Shaping a minibinder against a Bacteroides regulator

The target is a putative transcriptional regulator from Bacteroides thetaiotaomicron, or possibly one domain of it.

Target sequence: MKDSTLQKLIDDLQQAVHTFFCTIDTGYVYPDEISGINHDIYSQINKLYDRQEEVMTTDQEAALCLALLMGYSVSMYANPEDEEKRKSVLVHSHRVLNSLPSSSLKHQLQDQLLKME

Starting 64-residue minibinder: SKLTEKEREEELEEIIEGMEEYIEEIKERAEEEGEPDREISPEDMEKLMLLLKWGLIRLERLNQ

In silico complex, binder last:
């Protein structure tokens, strides 16, 4: 009850990435802000990744994959564990994509996957 | 694409200039801390790579 719902974590990560895009579109990210922005997105990636087994529907599973891929596309870490997590999400995303009917969500997931491969 | 080749080159130059400015800040910090020959730390290298990655993301978005 007091924990954020899985859907809120999905929405928050997508929003964080969209807010990030708004920030860089203005052209100014100062070096002392870089670690904070990257850390915030990285933290949200891990919170969502750790709860991916909680998905209830195929649509939610696809949205979770999309959010994670969006996060990985803008964050950067030297940690080998994060690369393995990213690869795992790519595999998971391809599996989910194959089960989705034509929809805006399917197209978004397809587009995101193309950007990362 | 929305950008000409010249416009893409100018945006890339801005990214490189931002990275060069940050490299100068790293050098100044090393000098202030008494270590003028200090190599770029993994943490600062990560920030430089993020500046490049994020600059390239912005360039792609402008070109849409």
């Amino acid at each position: 009850m007091k924990d954020s719902t899985l859907q809120k974590l999905i929405d928050d990560l997508q929003q964080a990435v969209h807010t990030f895009f708004c920030t860089i579109d203005t052209g100014y990210v100062y070096p002392d802000e870089i670690s904070g922005i990257n850390h915030d997105i990285y933290s949200q990636i891990n919170k969502l990744y750790d709860r991916q087994e909680e998905v209830m529907t195929t649509d939610q599973e696809a949205a979770l994959c999309l959010a994670l891929l969006m996060g990985y596309s803008v964050s950067m870490y030297a940690n080998p564990e994060d690369e393995e997590k990213r690869k795992s999400v790519l595999v998971h995303s391809h599996r989910v994509l194959n089960s989705l009917p034509s929809s805006s969500l399917k197209h978004q997931l397809q587009d995101q996957l193309l950007k990362m491969e | 694409s929305k950008l000409t080749e010249k416009e893409r080159e100018e945006e890339l130059e801005e990214i490189i200039e931002g990275m060069e400015e940050y490299i100068e800040e790293i050098k100044e910090r090393a000098e202030e801390e008494g270590e003028p020959d200090r190599e770029i730390s993994p943490e600062d290298m990560e920030k430089l790579m993020l500046l490049l990655k994020w600059g390239l993301i912005r360039l792609e978005r402008l070109n849409q």

The target's site spans helices and loops, mixing nonpolar residues such as Phe20, Phe21, Ile24, Ile34, Val74 and Met76 with polar ones such as Asp25, Asp32 and Asn38. The binder meets it mainly through its second helix.

All structures and binding effects here are computed, not measured. Each step mutates the baseline, meaning the best binder so far.

Problem: Binder Tyr22 rests on target Pro31, while binder Lys47 grazes target Pro31, Ile34 and Ser35. What does Tyr22Trp + Lys47Leu do?

Solution: It is predicted to be very harmful. No reliable bound structure emerges, so contacts cannot explain why.

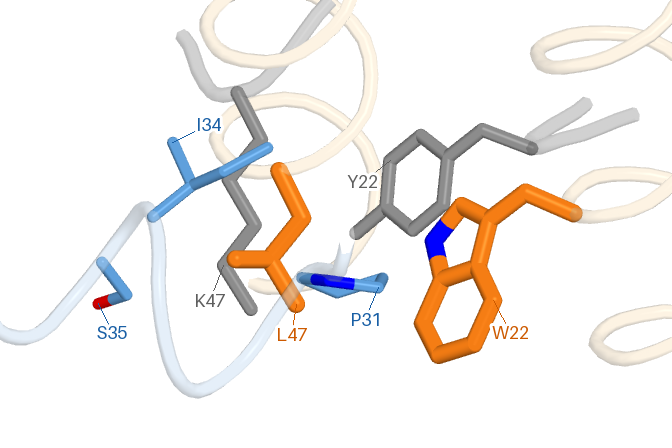
Tyr22Trp + Lys47Leu, with old side chains gray, new ones orange, and target Pro31, Ile34 and Ser35 blue. The close-ups each come from a single predicted structure, whose polar contacts are dashed; a bond that most other predictions lack is treated as absent in the text.

Problem: What about Tyr22Asn + Ile57Val, which shrinks the residues touching target Pro31, Ile24 and Val74?

Solution: It comes out far behind in the prediction, with its placement uncertain. Lost nonpolar surface may be responsible.

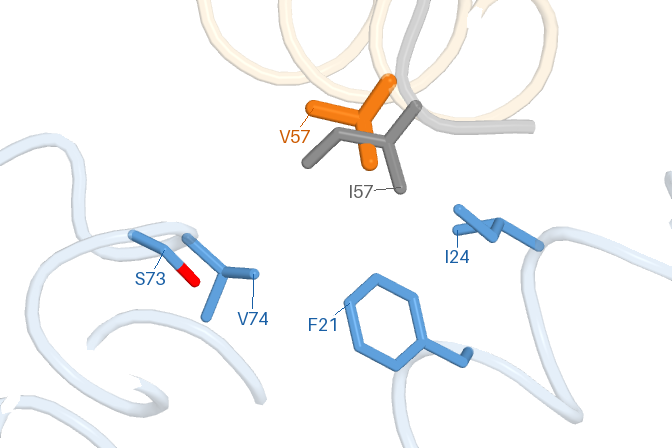
Ile57Val beside target Phe21, Ile24, Ser73 and Val74.

Problem: Binder Lys53 touches target Val74 and Met76, and binder Trp54 touches target Phe20, Val29, Ile34, Ile37 and Asn38. They hydrogen-bond to the target backbone at Ser75 and Val74, respectively. How does Lys53Ile + Trp54Lys fare?

Solution: It is predicted to diminish binding sharply. The geometry is unresolved, but burying lysine's charge among nonpolar residues is probably costly.

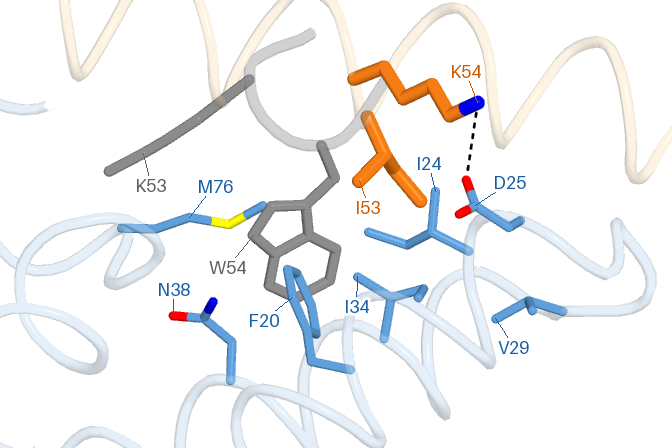
Lys53Ile + Trp54Lys near target Phe20, Ile24, Ile34 and Met76.

Problem: Binder Glu46 hydrogen-bonds to target Asn38, binder Arg58 to the target's Ile24 backbone, and binder Arg61 pairs with target Asp25. What follows from Glu46Ala + Arg58Ala + Arg61Met?

Solution: The variant falls far behind in the prediction and cannot be placed reliably, perhaps because all three polar links are removed together.

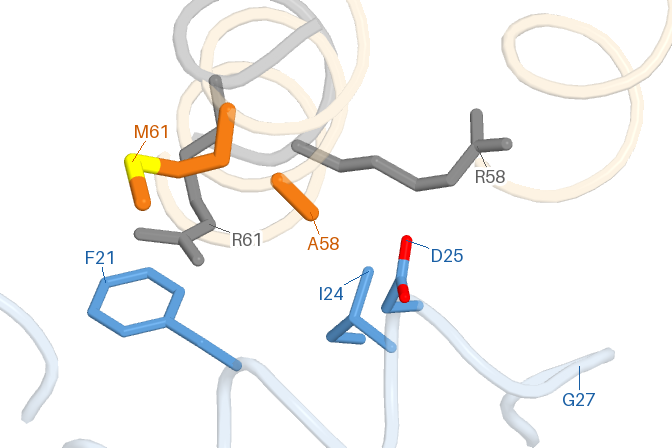
Arg58Ala + Arg61Met with target Phe21, Ile24, Asp25 and Gly27.

Problem: Binder Glu25 has no lasting contact, binder Leu50 nestles against target Ile34, Asn38 and Met76, and binder Arg58 lies along target Ile24 and Gly27. What of Glu25Lys + Leu50Ile + Arg58Val?

Solution: It is predicted to be strongly harmful, leaving no dependable complex. Isoleucine and valine branch near the backbone and may suit this helix poorly.

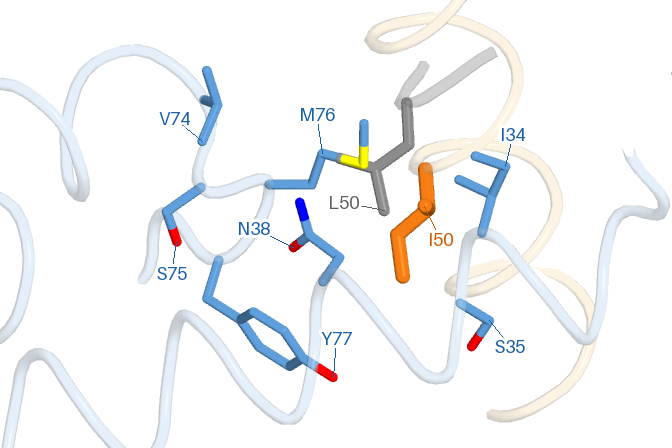
Leu50Ile among target Ile34, Asn38 and Met76.

Problem: Tyr22Asp + Lys53Leu + Arg61Val changes the residues covering target Pro31, Val74, Met76 and Phe21. What happens?

Solution: Predicted binding is greatly diminished. With the arrangement unclear, no single cause can be identified.

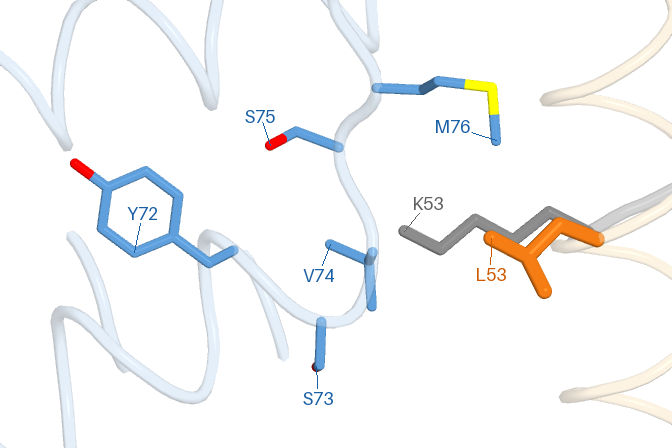
Lys53Leu, laid onto the earlier design's pose, near target Val74, Ser75 and Met76.

Problem: Binder Lys47 skims target Pro31, and binder Leu50 sits against target Ile34 and Met76. How does Lys47Arg + Leu50Glu compare?

Solution: It comes out far behind in the prediction, without a settled position. Glutamate's charge probably fits those nonpolar neighbours badly.

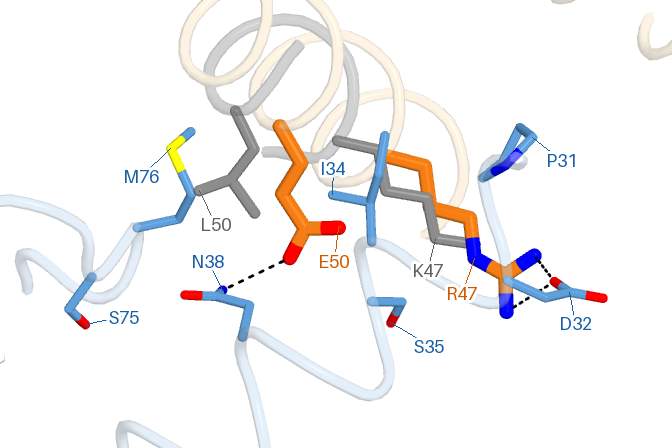
Lys47Arg + Leu50Glu with target Pro31, Asp32, Ile34 and Met76.

Problem: Lys53Arg + Ile57Val makes conservative swaps at two residues touching target Val74. What is the effect?

Solution: It is predicted to be harmful, though less so than the earlier steps. No trustworthy structure shows why, and the starting design remains the baseline.

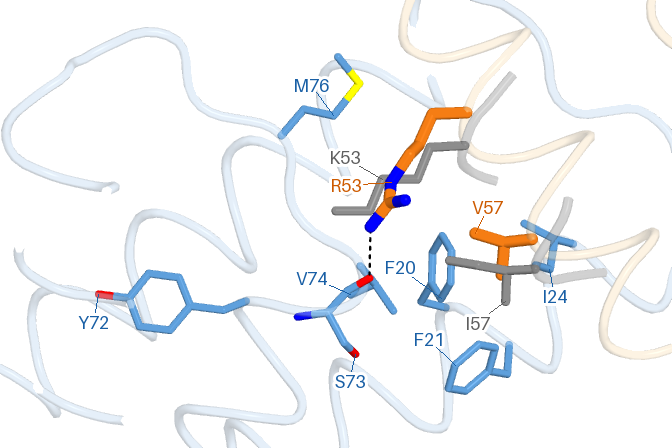
Lys53Arg + Ile57Val near target Phe20, Ile24, Val74 and Met76.

Problem: Binder Glu21 makes no steady contact, binder Lys53 lies on target Val74 and Met76, and binder Trp54 reaches target Phe20, Ile34 and their neighbours. What does Glu21Asp + Lys53Phe + Trp54Thr do?

Solution: It is predicted to boost binding greatly and becomes the baseline. Binder Phe53 covers target Val74, Ser75 and Met76, binder Thr54 fits against target Phe20, Ile24 and Ile34, and binder Asp21 stays unengaged. Binder Lys47 gains a salt bridge to target Asp32, although the hydrogen bonds from binder positions 46, 53 and 54 disappear. An aromatic ring beside a smaller residue may seat the helix better, but no mutation earns the credit alone.

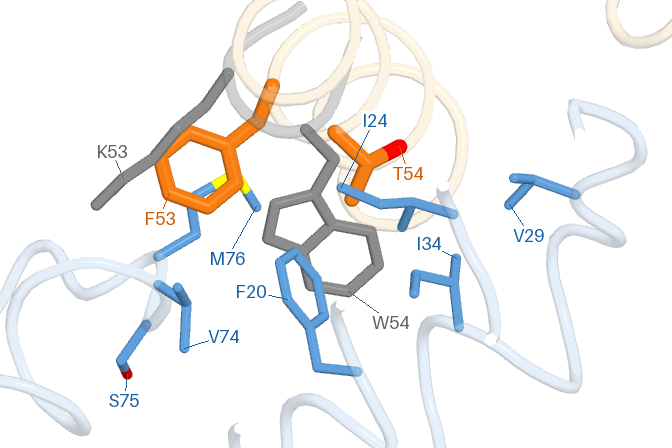
Lys53Phe + Trp54Thr with target Phe20, Ile24, Ile34, Val74 and Met76.

Problem: Binder Thr54 and Ile57 now both touch target Phe20 and Ile24. How does Thr54Trp + Ile57Asn fare?

Solution: It is predicted to be very harmful, and no clear complex forms. Tryptophan may crowd the altered interface, or asparagine may be too polar for this patch.

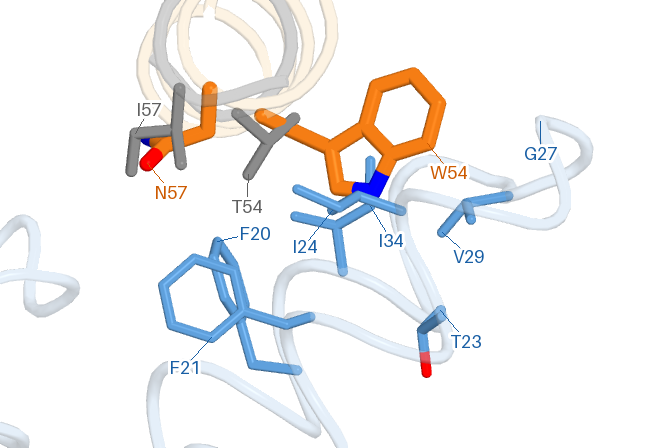
Thr54Trp + Ile57Asn beside target Phe20, Phe21, Ile24 and Ile34.

Problem: Glu14 and Gly18, in the binder's first helix, have no consistent target contacts. What comes of Glu14Lys + Gly18Asn?

Solution: It comes out ahead in the prediction, and both mutations join the baseline. Binder Asn18 meets target Tyr28 and hydrogen-bonds to the target's Val29 backbone, while binder Lys14 only brushes target Gly27. New hydrogen bonds also link binder Asp21 to target Tyr28 and binder Arg58 to the target's Asp25 backbone. The gain probably comes from the first helix gripping this loop.

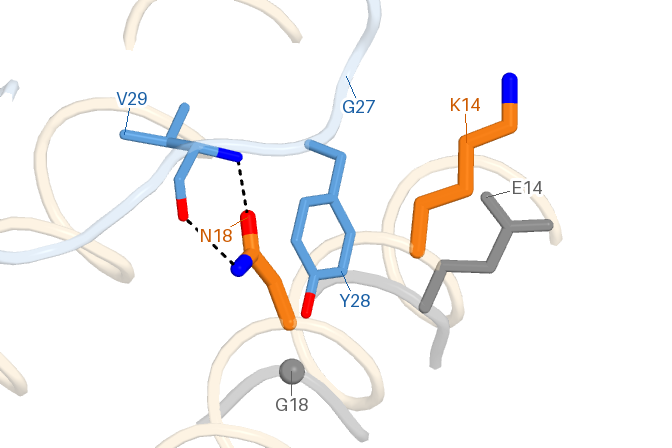
Glu14Lys + Gly18Asn near target Gly27, Tyr28 and Val29.

Problem: Binder Asn18 holds the target's Val29 backbone, and binder Lys47 pairs with target Asp32. What about Asn18Asp + Lys47Pro?

Solution: It is predicted to diminish binding severely. Binder Asp18 disengages, and binder Pro47 merely grazes target Pro31. Aspartate's side chain cannot donate a hydrogen bond, while proline removes the salt bridge and may distort the helix, so either could be responsible.

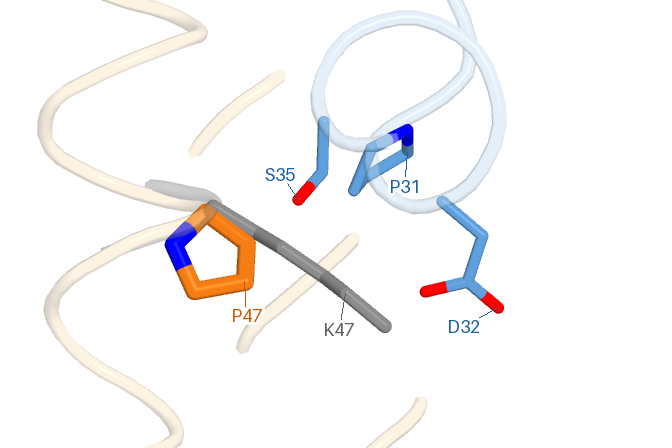
Lys47Pro beside target Pro31, Asp32 and Ser35.

Problem: Binder Asn18 and Asp21 touch target Tyr28, while binder Leu50 meets target Ile34, Ser35, Asn38 and Met76. What does Asn18Met + Asp21Met + Leu50Gly do?

Solution: It lands far behind in the prediction. Neither methionine holds the target loop, and binder Gly50 hardly reaches its neighbours. A new hydrogen bond from binder Glu46 to target Tyr77 apparently cannot compensate.

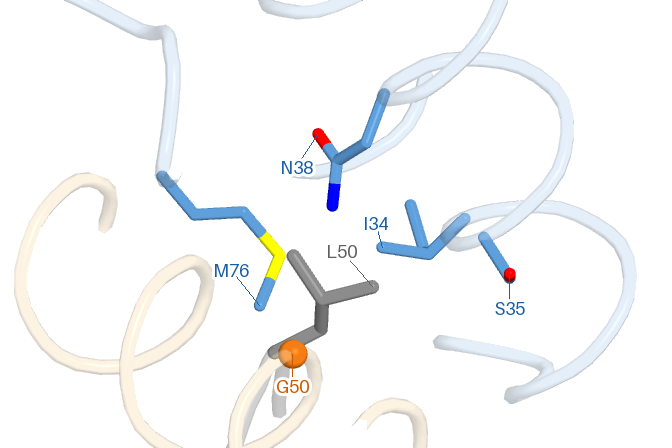
Leu50Gly with target Ile34, Ser35, Asn38 and Met76.

Problem: Binder Phe53 covers target Val74 to Met76, and binder Arg58 bonds to the target backbone at Ile24 and Asp25. How does Phe53Tyr + Arg58Gln compare?

Solution: It is predicted to be strongly harmful, even though binder Tyr53 adds a hydrogen bond to the target's Ser75 backbone and binder Gln58 makes one to target Asp25. Arginine's backbone bonds vanish, as do the hydrogen bonds from binder Asn18 and Asp21, suggesting that these links support one another.

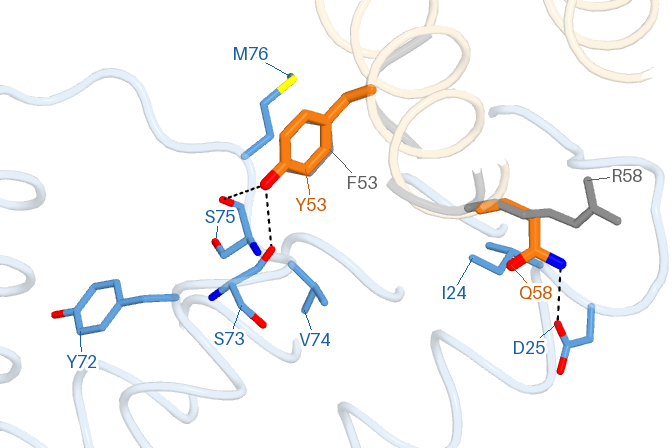
Phe53Tyr + Arg58Gln near target Ile24, Asp25, Val74, Ser75 and Met76.

Problem: Asn18Leu + Leu50Phe + Thr54Arg replaces residues touching target Val29, Met76 and Phe20, respectively. What results?

Solution: Predicted binding is sharply diminished, with no convincing placement. The bulkier side chains at 50 and 54 may not fit, and arginine could bury a charge.

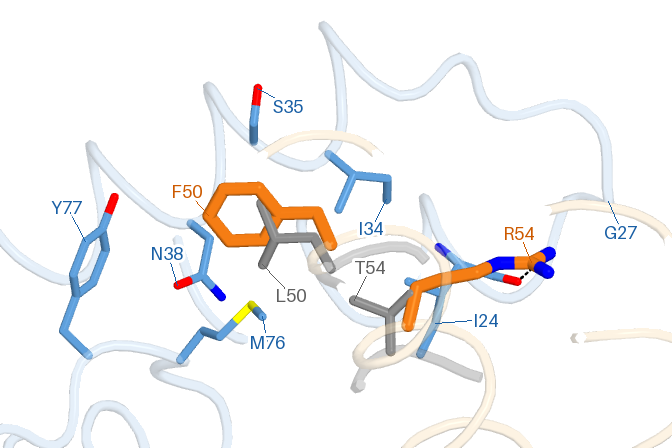
Leu50Phe + Thr54Arg among target Ile24, Ile34, Asn38 and Met76.

Problem: Binder Leu50 and Phe53 share target Met76, and binder Arg61 leans on target Phe21. What does Leu50Gln + Phe53Ile + Arg61Val do?

Solution: It comes out far behind in the prediction. Its contacts are uncertain, though poorer packing is a plausible cause.

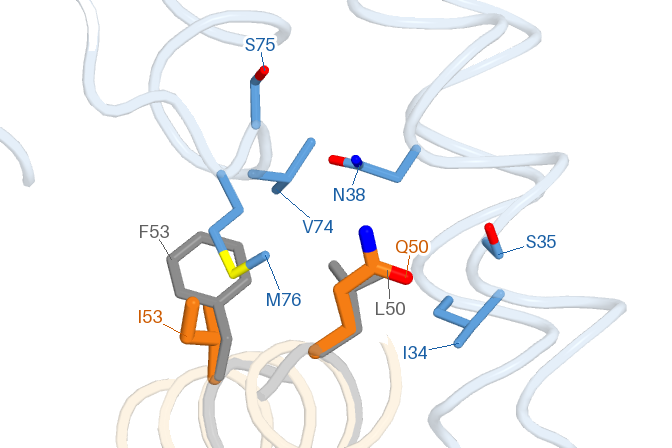
Leu50Gln + Phe53Ile, laid onto the earlier design's pose, near target Ile34, Asn38, Val74 and Met76.

The best design carries Glu14Lys + Gly18Asn + Glu21Asp + Lys53Phe + Trp54Thr. It comes out far ahead of the start in the prediction, with a confidently modelled interface.

Final sequence: SKLTEKEREEELEKIIENMEDYIEEIKERAEEEGEPDREISPEDMEKLMLLLFTGLIRLERLNQ

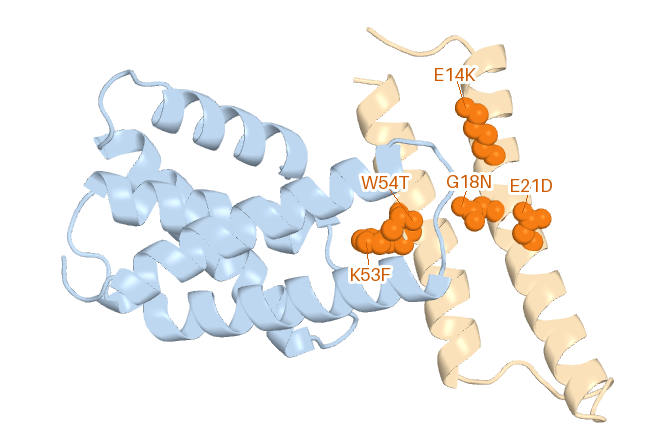
The final complex, with the target pale blue, the binder pale orange and side chains that differ from the start as orange spheres.

What does this target want from a binder? The predictions favor a largely nonpolar face on the binder's second helix: leucine at 50, phenylalanine at 53, a small threonine at 54 and isoleucine at 57, together covering target Phe20, Ile24, Ile34, Val74 and Met76. Binder Tyr22, Met49, Leu51 and Arg61 extend the packing.

Around that face, they favor polar anchors: binder Lys47 for target Asp32, binder Arg58 for the target's Ile24 and Asp25 backbone, and binder Asn18 and Asp21 for the target loop at Tyr28 and Val29.

They disfavor variants that put charge at binder positions 50 or 54, reshape Leu50, shorten Ile57 or Arg58, place proline at 47, or remove the loop anchors. Because mutations always come in groups here, these preferences for individual positions remain inferences.